Replacements in an antibody Fv against a C-type lysozyme inhibitor domain

A tryptophan on one of the target's strands lies at the heart of this site, where the starting antibody meets it with all three heavy-chain CDRs. The target is a C-type lysozyme inhibitor domain-containing protein from Hyphomicrobiales, possibly just one domain of it. All structures and outcomes here come from a prediction model, and real binding may differ.

Target sequence: MEQEGKFLGLLNGALIWKADGRSILLSNGTESVLRLTPPTQEADVTIRVPGAESVDRQTVRYTCGDKTVDAEYINAGPVSIARLTIGDDFVVAANVLSGSGAKYAGGRYIWWAKGNEAMLYDLYRGTDADGIACVPAP

Starting design: VH: QVQLQESGPGLVAPSQSLSITCTVSGFSLTGSLVNWVRQPPGKGLEWLGMIWDKRIIYYNSALKSRLSISKDNSKSQVFLKMNSLHTDDTARYYCARDSIYDSIYWGQGTTLTVSS VL: DIVLTQSPASLSASVGETVTITCRASGNIFRGLAWYQQKQGKSPQLLVYYAYALQDGVPSRFSGSGSGTQYSLKINSLQPDDFGSYYCQHSYTTPDTFGGGTKLEIK

A model of the two together, with the target as the first chain:
Amino acid sequence: MEQEGKFLGLLNGALIWKADGRSILLSNGTESVLRLTPPTQEADVTIRVPGAESVDRQTVRYTCGDKTVDAEYINAGPVSIARLTIGDDFVVAANVLSGSGAKYAGGRYIWWAKGNEAMLYDLYRGTDADGIACVPAP
Amino acid sequence: QVQLQESGPGLVAPSQSLSITCTVSGFSLTGSLVNWVRQPPGKGLEWLGMIWDKRIIYYNSALKSRLSISKDNSKSQVFLKMNSLHTDDTARYYCARDSIYDSIYWGQGTTLTVSS
Amino acid sequence: DIVLTQSPASLSASVGETVTITCRASGNIFRGLAWYQQKQGKSPQLLVYYAYALQDGVPSRFSGSGSGTQYSLKINSLQPDDFGSYYCQHSYTTPDTFGGGTKLEIK
Repeated sequence: MEQEGKFLGLLNGALIWKADGRSILLSNGTESVLRLTPPTQEADVTIRVPGAESVDRQTVRYTCGDKTVDAEYINAGPVSIARLTIGDDFVVAANVLSGSGAKYAGGRYIWWAKGNEAMLYDLYRGTDADGIACVPAP
Repeated sequence: QVQLQESGPGLVAPSQSLSITCTVSGFSLTGSLVNWVRQPPGKGLEWLGMIWDKRIIYYNSALKSRLSISKDNSKSQVFLKMNSLHTDDTARYYCARDSIYDSIYWGQGTTLTVSS
Repeated sequence: DIVLTQSPASLSASVGETVTITCRASGNIFRGLAWYQQKQGKSPQLLVYYAYALQDGVPSRFSGSGSGTQYSLKINSLQPDDFGSYYCQHSYTTPDTFGGGTKLEIK
């Protein structure tokens, strides 16, 4: 009763809102009254691979200069893909032709893995741009 | 056009050291992956090692204690050094390059003879 | 380390025949396999990479196939210029290794 009345009293004042990253702050002009943060949204995608008997998954974390990259390598018969979390970005990259190692292309990125290392290429910087060396994170 | 050319001393005495240079042209060496391969007379191909980024270097485990690979991107050169040479190190030495957008290209190779 | 077992070690065939050379890996190499041709006194020449991709300038009578641990090079309608040695190489991981070679001789 008293807590409900106090809450409603705060809402009866002049309220303003402002963005703060993913959140919205409601305030009475001098202090924030309520923080509204949207839930993280995600969806599942299912890929059926003809002739594949099993799926192999491996996750490796890399340090690529100032960035962290998490790569989940997924192999199902003839199909190879990588789920890449590159800082705040996320892409799904498909395995493509390579002379050596494994190259994956997805969105703006090319990911070239060989052994324990990789090179990250950002195509928004141009196709002639050098890659960033990536090594396993501790 | 992509080209690789190996150059080395040709003849070296046992126990001495070898330095072979791979000079590349027609592309940027930065970000390229370069392999070193050798072939003794009448025998198969043996992988020696690779350099990708100047900090990403791998060696054939049996030869690792004697090998050093480095590169100078500004000169478009990759270097293979080998210490404590044996007559068994007599071979033709090749560099081979791979990149993000191209297939693998080989040099013509250079012959090293290790003999007294 | 991945070991490549190449067979046969030698093969005799006539011009016009079709031959197949195999390469078996000791572990999955995810199509990271190349085929080279080497004529006596010459450097190796790339024929196929990524198990099935033809290098520019290689005739279409060469074809590669395979996945996992089993790979093949097929040469249709052999020509005189096709005789020599053939090597497979994996490059999916390190160290890279080569097969022992197949010598293809004219019958």

The prefixes H: and L: mark the binder's heavy and light chains, and residues without a prefix belong to the target. Numbering runs sequentially along each chain and follows no antibody scheme. Each mutant is made from the best design so far and compared with it.

Mutant 1. With tryptophan in place of L:Phe30, in CDR-L1, the binder is predicted to bind the target as before. Both rings rest against target Asn75, and the larger one finds no further partner. The starting design stays.

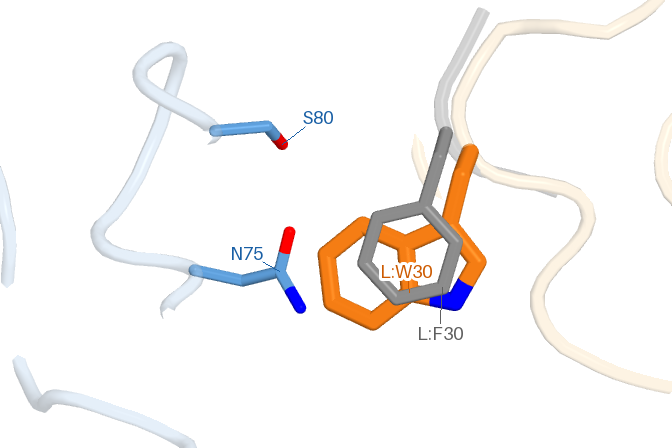
Tryptophan in place of L:Phe30 near target Asn75 and Ser80, with the old side chain gray, the new one orange and target residues blue. Only one of the repeated predictions is pictured each time, with dashes for its possible hydrogen bonds; the discussion ignores those that don't recur across predictions.

Mutant 2. The model suggests that isoleucine in place of L:Tyr92, in CDR-L3, leaves affinity where it was. Tyrosine lies against target Ala102. Isoleucine keeps that contact, adds Gly101 and forms a backbone-to-backbone hydrogen bond with Gly115, while H:Asp98 slips off Gly99. The aromatic ring seems dispensable, but the replacement is not kept.

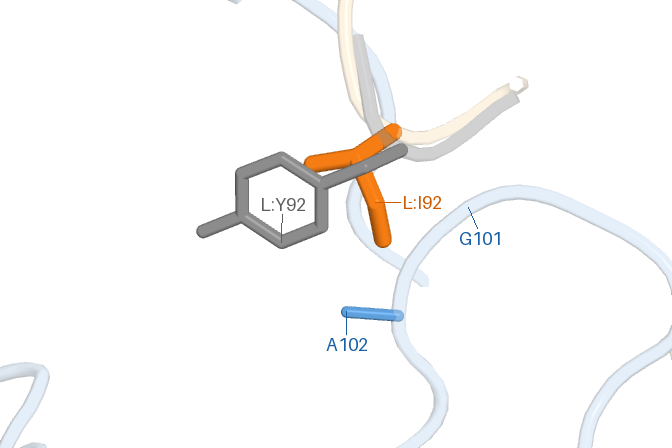
Isoleucine in place of L:Tyr92, with target Gly101 and Ala102.

Mutant 3. Taken on its own, lysine in place of L:Tyr50, in CDR-L2, appears binding-neutral in the model. Tyrosine hydrogen-bonds to target Asn95 and leans on Leu97. Lysine gives up Asn95 and extends along the loop from Leu97, hydrogen-bonding to Ser98 and the Gly101 backbone. Meanwhile H:Tyr101 leaves Thr127 and H:Ile100 leaves Ile110, so gains and losses may cancel. Tyrosine stays.

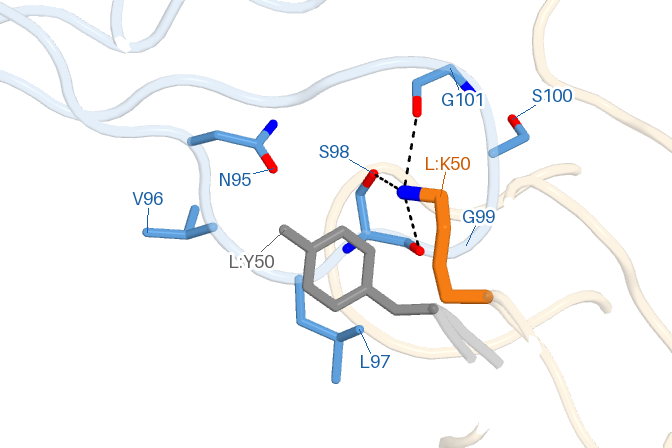
Lysine in place of L:Tyr50, beside the target stretch from Asn95 to Gly101.

Mutant 4. The variant with leucine in place of L:Tyr92 is predicted to associate as readily as the best design so far. Leucine trades target Ala102 for Gly101 and makes the same backbone bond to Gly115 as isoleucine, while L:Tyr50 loses its bond to Asn95. This position seems to accept aromatic and aliphatic side chains alike. The starting design remains the reference.

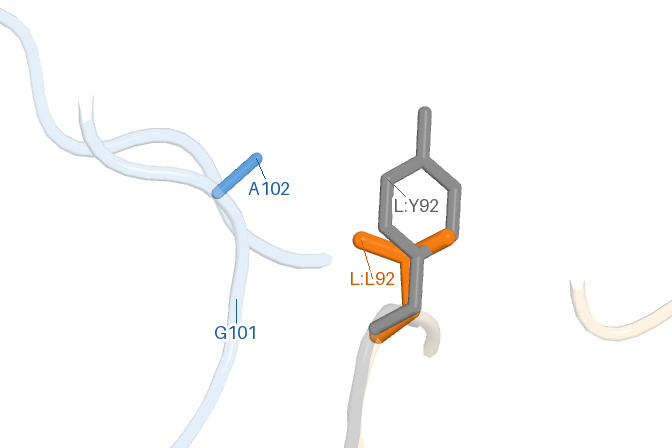
Leucine in place of L:Tyr92, with target Gly101 and Ala102.

Mutant 5. Our model suggests that isoleucine in place of H:Gly31, in CDR-H1, greatly enhances recognition of the target. Glycine offers only a backbone hydrogen bond to target Tyr121, whereas isoleucine sets a branched hydrocarbon against that ring and against Asp128. Nearby, H:Ser28 meets Asp128, H:Thr30 hydrogen-bonds to its backbone and H:Asp53 reaches Met119, although H:Ile100 loses Lys103. The likely explanation is that isoleucine fills an empty space and settles CDR-H1 against the target loop. This becomes the best design so far.

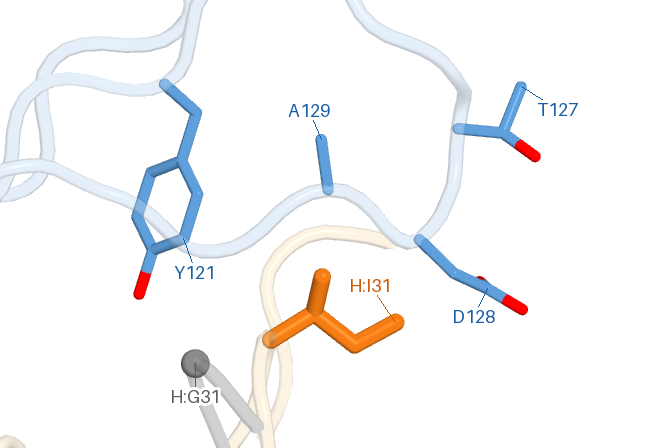
Isoleucine in place of H:Gly31, with target Tyr121, Thr127, Asp128 and Ala129, and the old binder laid onto the new pose.

Mutant 6. With serine in place of H:Thr30, next door in CDR-H1, predicted binding is unchanged. Both of these hydroxyl-bearing residues hydrogen-bond to the backbone of target Asp128 and touch Asp130, so threonine's methyl group seems to add little. A close approach of like charges, between H:Asp53 and Asp130, disappears without evident benefit. Threonine stays.

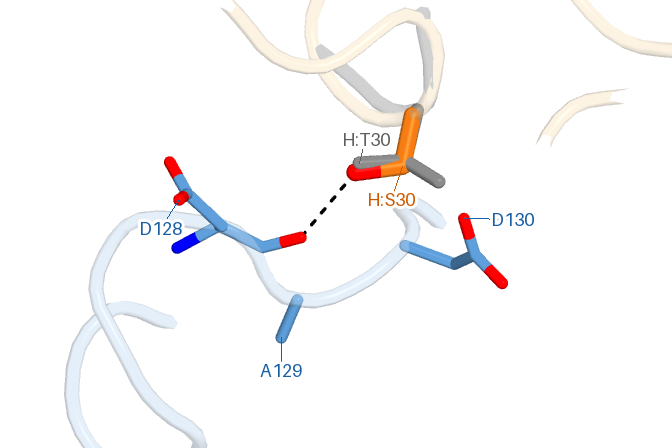
Serine in place of H:Thr30, with target Asp128, Ala129 and Asp130.

Mutant 7. The model suggests that asparagine in place of L:Arg31, in CDR-L1, leaves affinity about level. Arginine only grazes target Pro78 in the current design, and the shorter, neutral asparagine makes no lasting contact. Elsewhere, L:Tyr52 comes off Leu97. There is apparently little to lose at this edge, and the replacement is set aside.

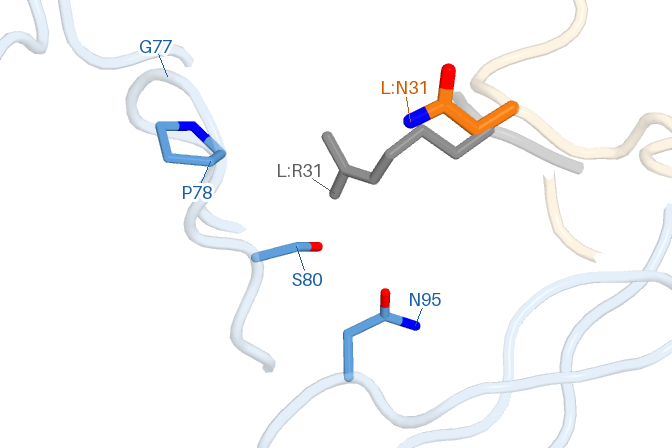
Asparagine in place of L:Arg31, with target Gly77, Pro78, Ser80 and Asn95.

Mutant 8. By itself, lysine in place of L:Arg31 appears neutral for predicted binding. It preserves the positive charge and brushes target Pro78 as lightly as arginine does. Neither forms a salt bridge, which may be why the charge can be kept or removed. Arginine stays.

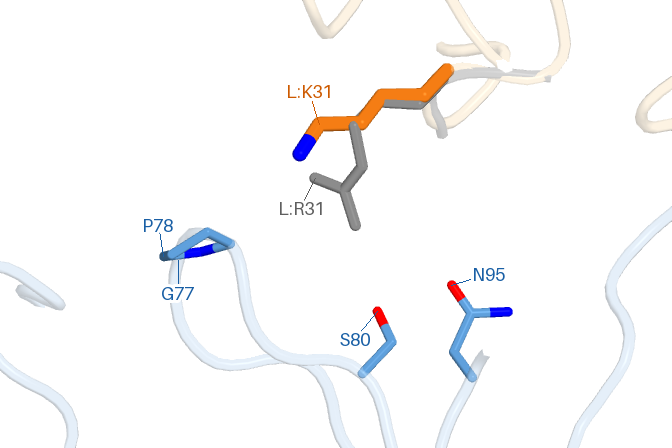
Lysine in place of L:Arg31, with target Gly77, Pro78, Ser80 and Asn95.

Mutant 9. The variant with glutamate in place of H:Tyr58, in CDR-H2, and histidine in place of framework residue L:Tyr49 is predicted to associate less readily than the best design so far. H:Tyr58 lies against target Glu117 and hydrogen-bonds to it, whereas glutamate brings a second negative charge close. L:Tyr49 rests on Leu97, but the smaller histidine only skims Leu97 and Ser98, and L:Tyr52 also loses Leu97. Repulsion, poorer packing or both could be responsible, since neither replacement is tried alone. Both are dropped.

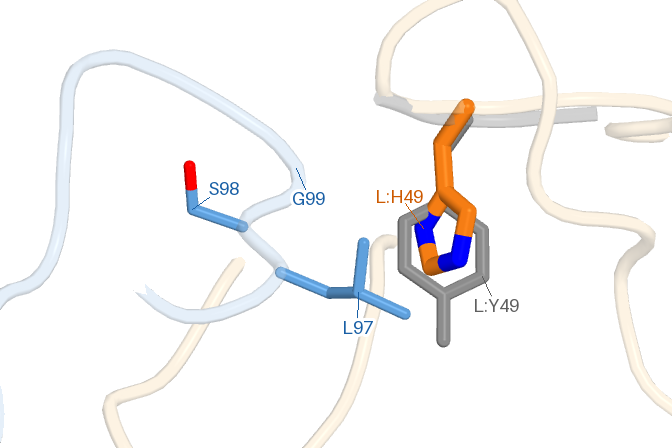
Histidine in place of L:Tyr49, with target Leu97, Ser98 and Gly99.

Mutant 10. Our model suggests that isoleucine in place of L:Gly32, in CDR-L1, enhances recognition of the target. Glycine has no stable contact, while isoleucine reaches target Ser100 and Gly101. Such small residues leave the loop backbone accessible, and covering it plausibly outweighs the loss of the L:Ser91 hydrogen bond to Gly99 and the L:Thr94 contact with Lys114. The replacement is carried forward alongside H:Ile31.

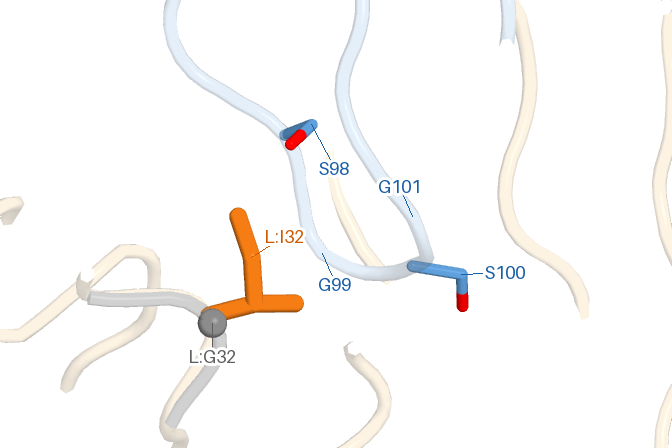
Isoleucine in place of L:Gly32, beside the target loop from Ser98 to Gly101.

Mutant 11. With lysine in place of L:Arg31, now next to L:Ile32, the binder is expected to bind as before. Arginine rests on target Pro78 in this background, and lysine makes no steady contact. Even this fuller contact with Pro78 therefore seems to count for little. The replacement is not kept.

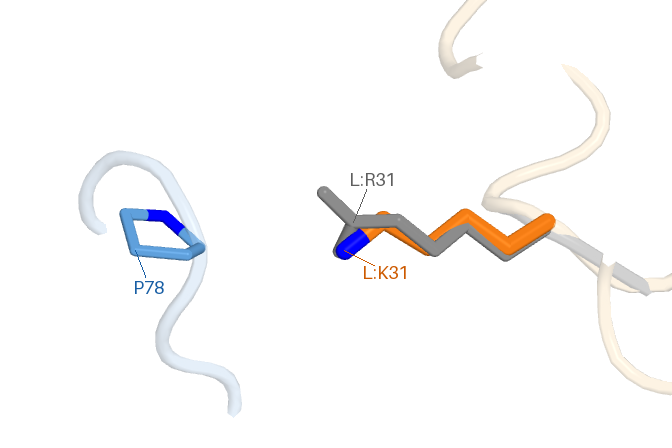
Lysine in place of L:Arg31, with target Pro78.

Mutant 12. The model suggests that leucine in place of L:Ser91, in CDR-L3, makes no real difference to affinity. Serine hydrogen-bonds to target Ser100 and Lys114. Leucine has no hydroxyl and loses those bonds, but it still sits against Ser100 and keeps the backbone-to-backbone bond with Gly101. Nonpolar packing may make up for the polar contacts. The best design so far is unchanged.

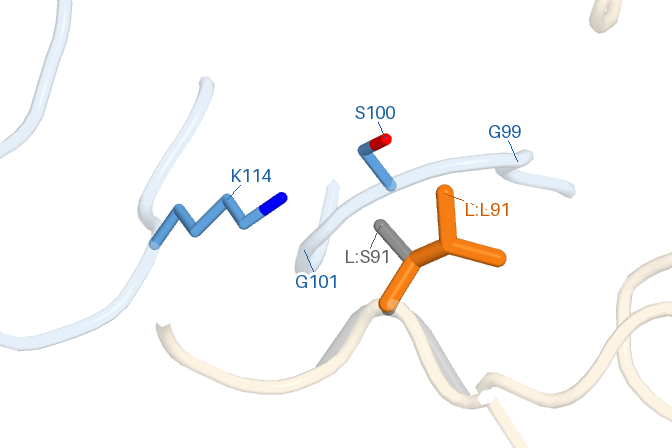
Leucine in place of L:Ser91, with target Gly99, Ser100, Gly101 and Lys114.

Mutant 13. Taken together, serine in place of H:Asp53, in CDR-H2, and leucine in place of L:Ser91 appear to favor binding in the model. Aspartate touches target Met119 and Ala133 but sits near the negative Asp130. Serine keeps Met119 and removes the charge, while leucine behaves as in mutant 12. Elsewhere, L:Tyr49 gains Ser98, and H:Met50, L:Tyr50 and L:Tyr52 lose contacts with Lys114, Asn95 and Leu97, respectively.

Since leucine alone is neutral, the gain probably comes from serine or from the pairing. Relief of repulsion is plausible, though mutant 6 also separates these charges and gains nothing. Both replacements are carried forward.

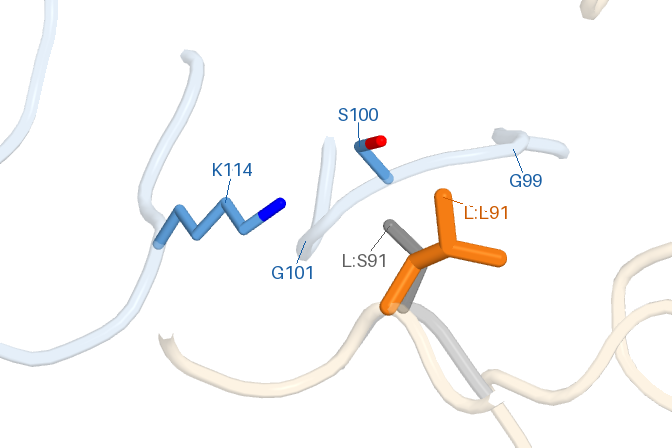
Leucine in place of L:Ser91, shown with target Gly99, Ser100, Gly101 and Lys114.

Mutant 14. The variant with valine in place of H:Ile100, in CDR-H3, is predicted to associate less readily than the best design so far. Both residues nestle against target Ile110, Trp112 and Tyr121, and valine adds a backbone hydrogen bond to Lys103. However, H:Tyr101 shifts toward Ile110 and Leu123 and loses its bond to the Thr127 backbone, H:Ile31 leaves Tyr121, and H:Asp98 loses its bond to Gly99. One carbon smaller, valine probably underfills this hydrophobic patch and unsettles its neighbors. Isoleucine stays.

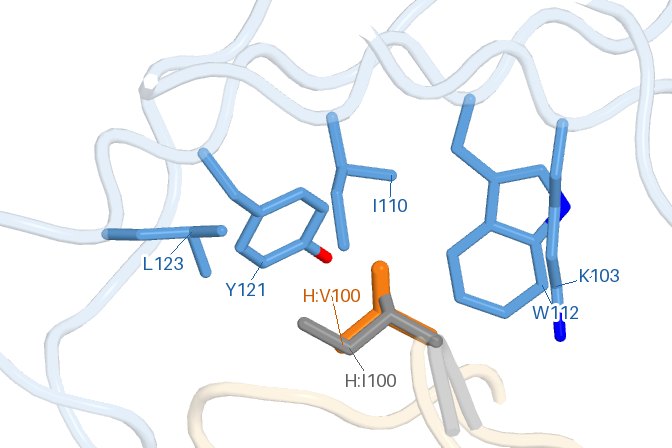
Valine in place of H:Ile100, with target Lys103, Ile110, Trp112, Tyr121 and Leu123.

Mutant 15. Our model suggests that valine in place of L:Thr93, in CDR-L3, does not appreciably affect recognition. Threonine only brushes target Lys114 and Gly115. Valine, similar in shape but nonpolar, settles against Gly115, and H:Arg55 picks up Ala133. These added contacts seem too minor to matter, and threonine stays.

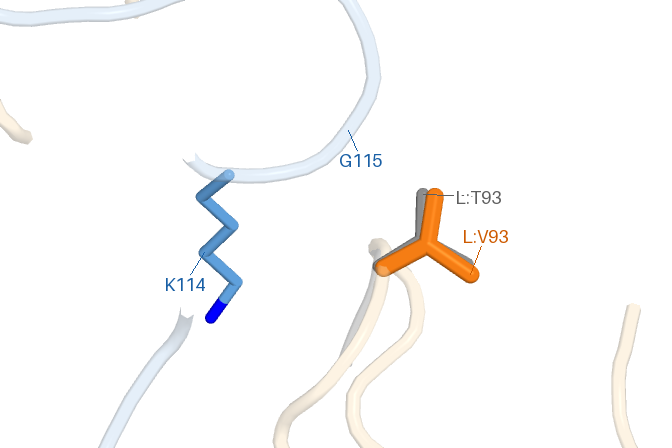
Valine in place of L:Thr93, with target Lys114 and Gly115.

Mutant 16. With serine in place of H:Thr30 and valine in place of H:Ile100, the binder is predicted to bind less readily. Serine preserves the contacts with target Asp128 and Asp130, and valine those with Ile110, Trp112 and Tyr121. H:Tyr101 again trades its Thr127 bond for Ile110 and Leu123, while H:Ser28 leaves Asp128 and L:Tyr49 leaves Ser98. Given mutants 6 and 14, valine is the likelier cause. Neither replacement is kept.

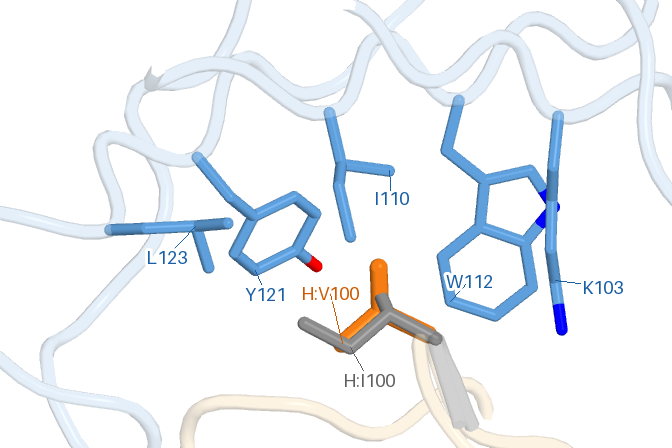
Valine in place of H:Ile100, shown with target Lys103, Ile110, Trp112, Tyr121 and Leu123.

The best design overall is mutant 13, which carries H:Ile31, H:Ser53, L:Ile32 and L:Leu91. Its predicted binding is far better than that of the starting design, and its interface is modelled with confidence.

Final design: VH: QVQLQESGPGLVAPSQSLSITCTVSGFSLTISLVNWVRQPPGKGLEWLGMIWSKRIIYYNSALKSRLSISKDNSKSQVFLKMNSLHTDDTARYYCARDSIYDSIYWGQGTTLTVSS VL: DIVLTQSPASLSASVGETVTITCRASGNIFRILAWYQQKQGKSPQLLVYYAYALQDGVPSRFSGSGSGTQYSLKINSLQPDDFGSYYCQHLYTTPDTFGGGTKLEIK

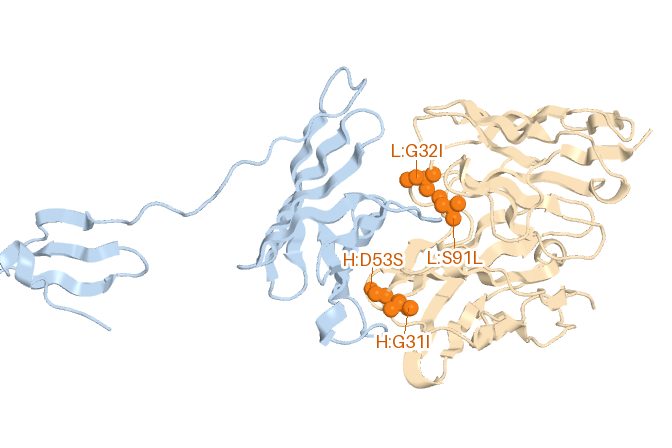
The whole final complex, with the target pale blue, the binder pale orange and the side chains that differ from the start as orange spheres.

For this target, the predictions favor close nonpolar packing around Ile110, Trp112 and Tyr121, with isoleucine at H:31 and H:100. They also favor isoleucine at L:32, over the loop residues Ser100 and Gly101. Both clear gains from single replacements come from giving a glycine position a branched side chain that reaches the target. Near Asp130, a small neutral residue at H:53 is favored, at least alongside L:Leu91.

The modelled interface also rests on residues never varied here. H:Trp52 spreads over Trp112 and the strand residues out to Met119, while H:Asp98 and L:Asp96 form salt bridges with Lys103 and Lys114. Among the positions tested, H:30 accepts either serine or threonine, and L:30, L:31, L:50, L:91, L:92 and L:93 tolerate the replacements tried.

The predictions argue against shortening H:Ile100 to valine, and against combining an acid at H:58, facing Glu117, with histidine at L:49, facing Leu97. They favor keeping both of those tyrosines and filling the space beside Tyr121 and the Ser100 loop.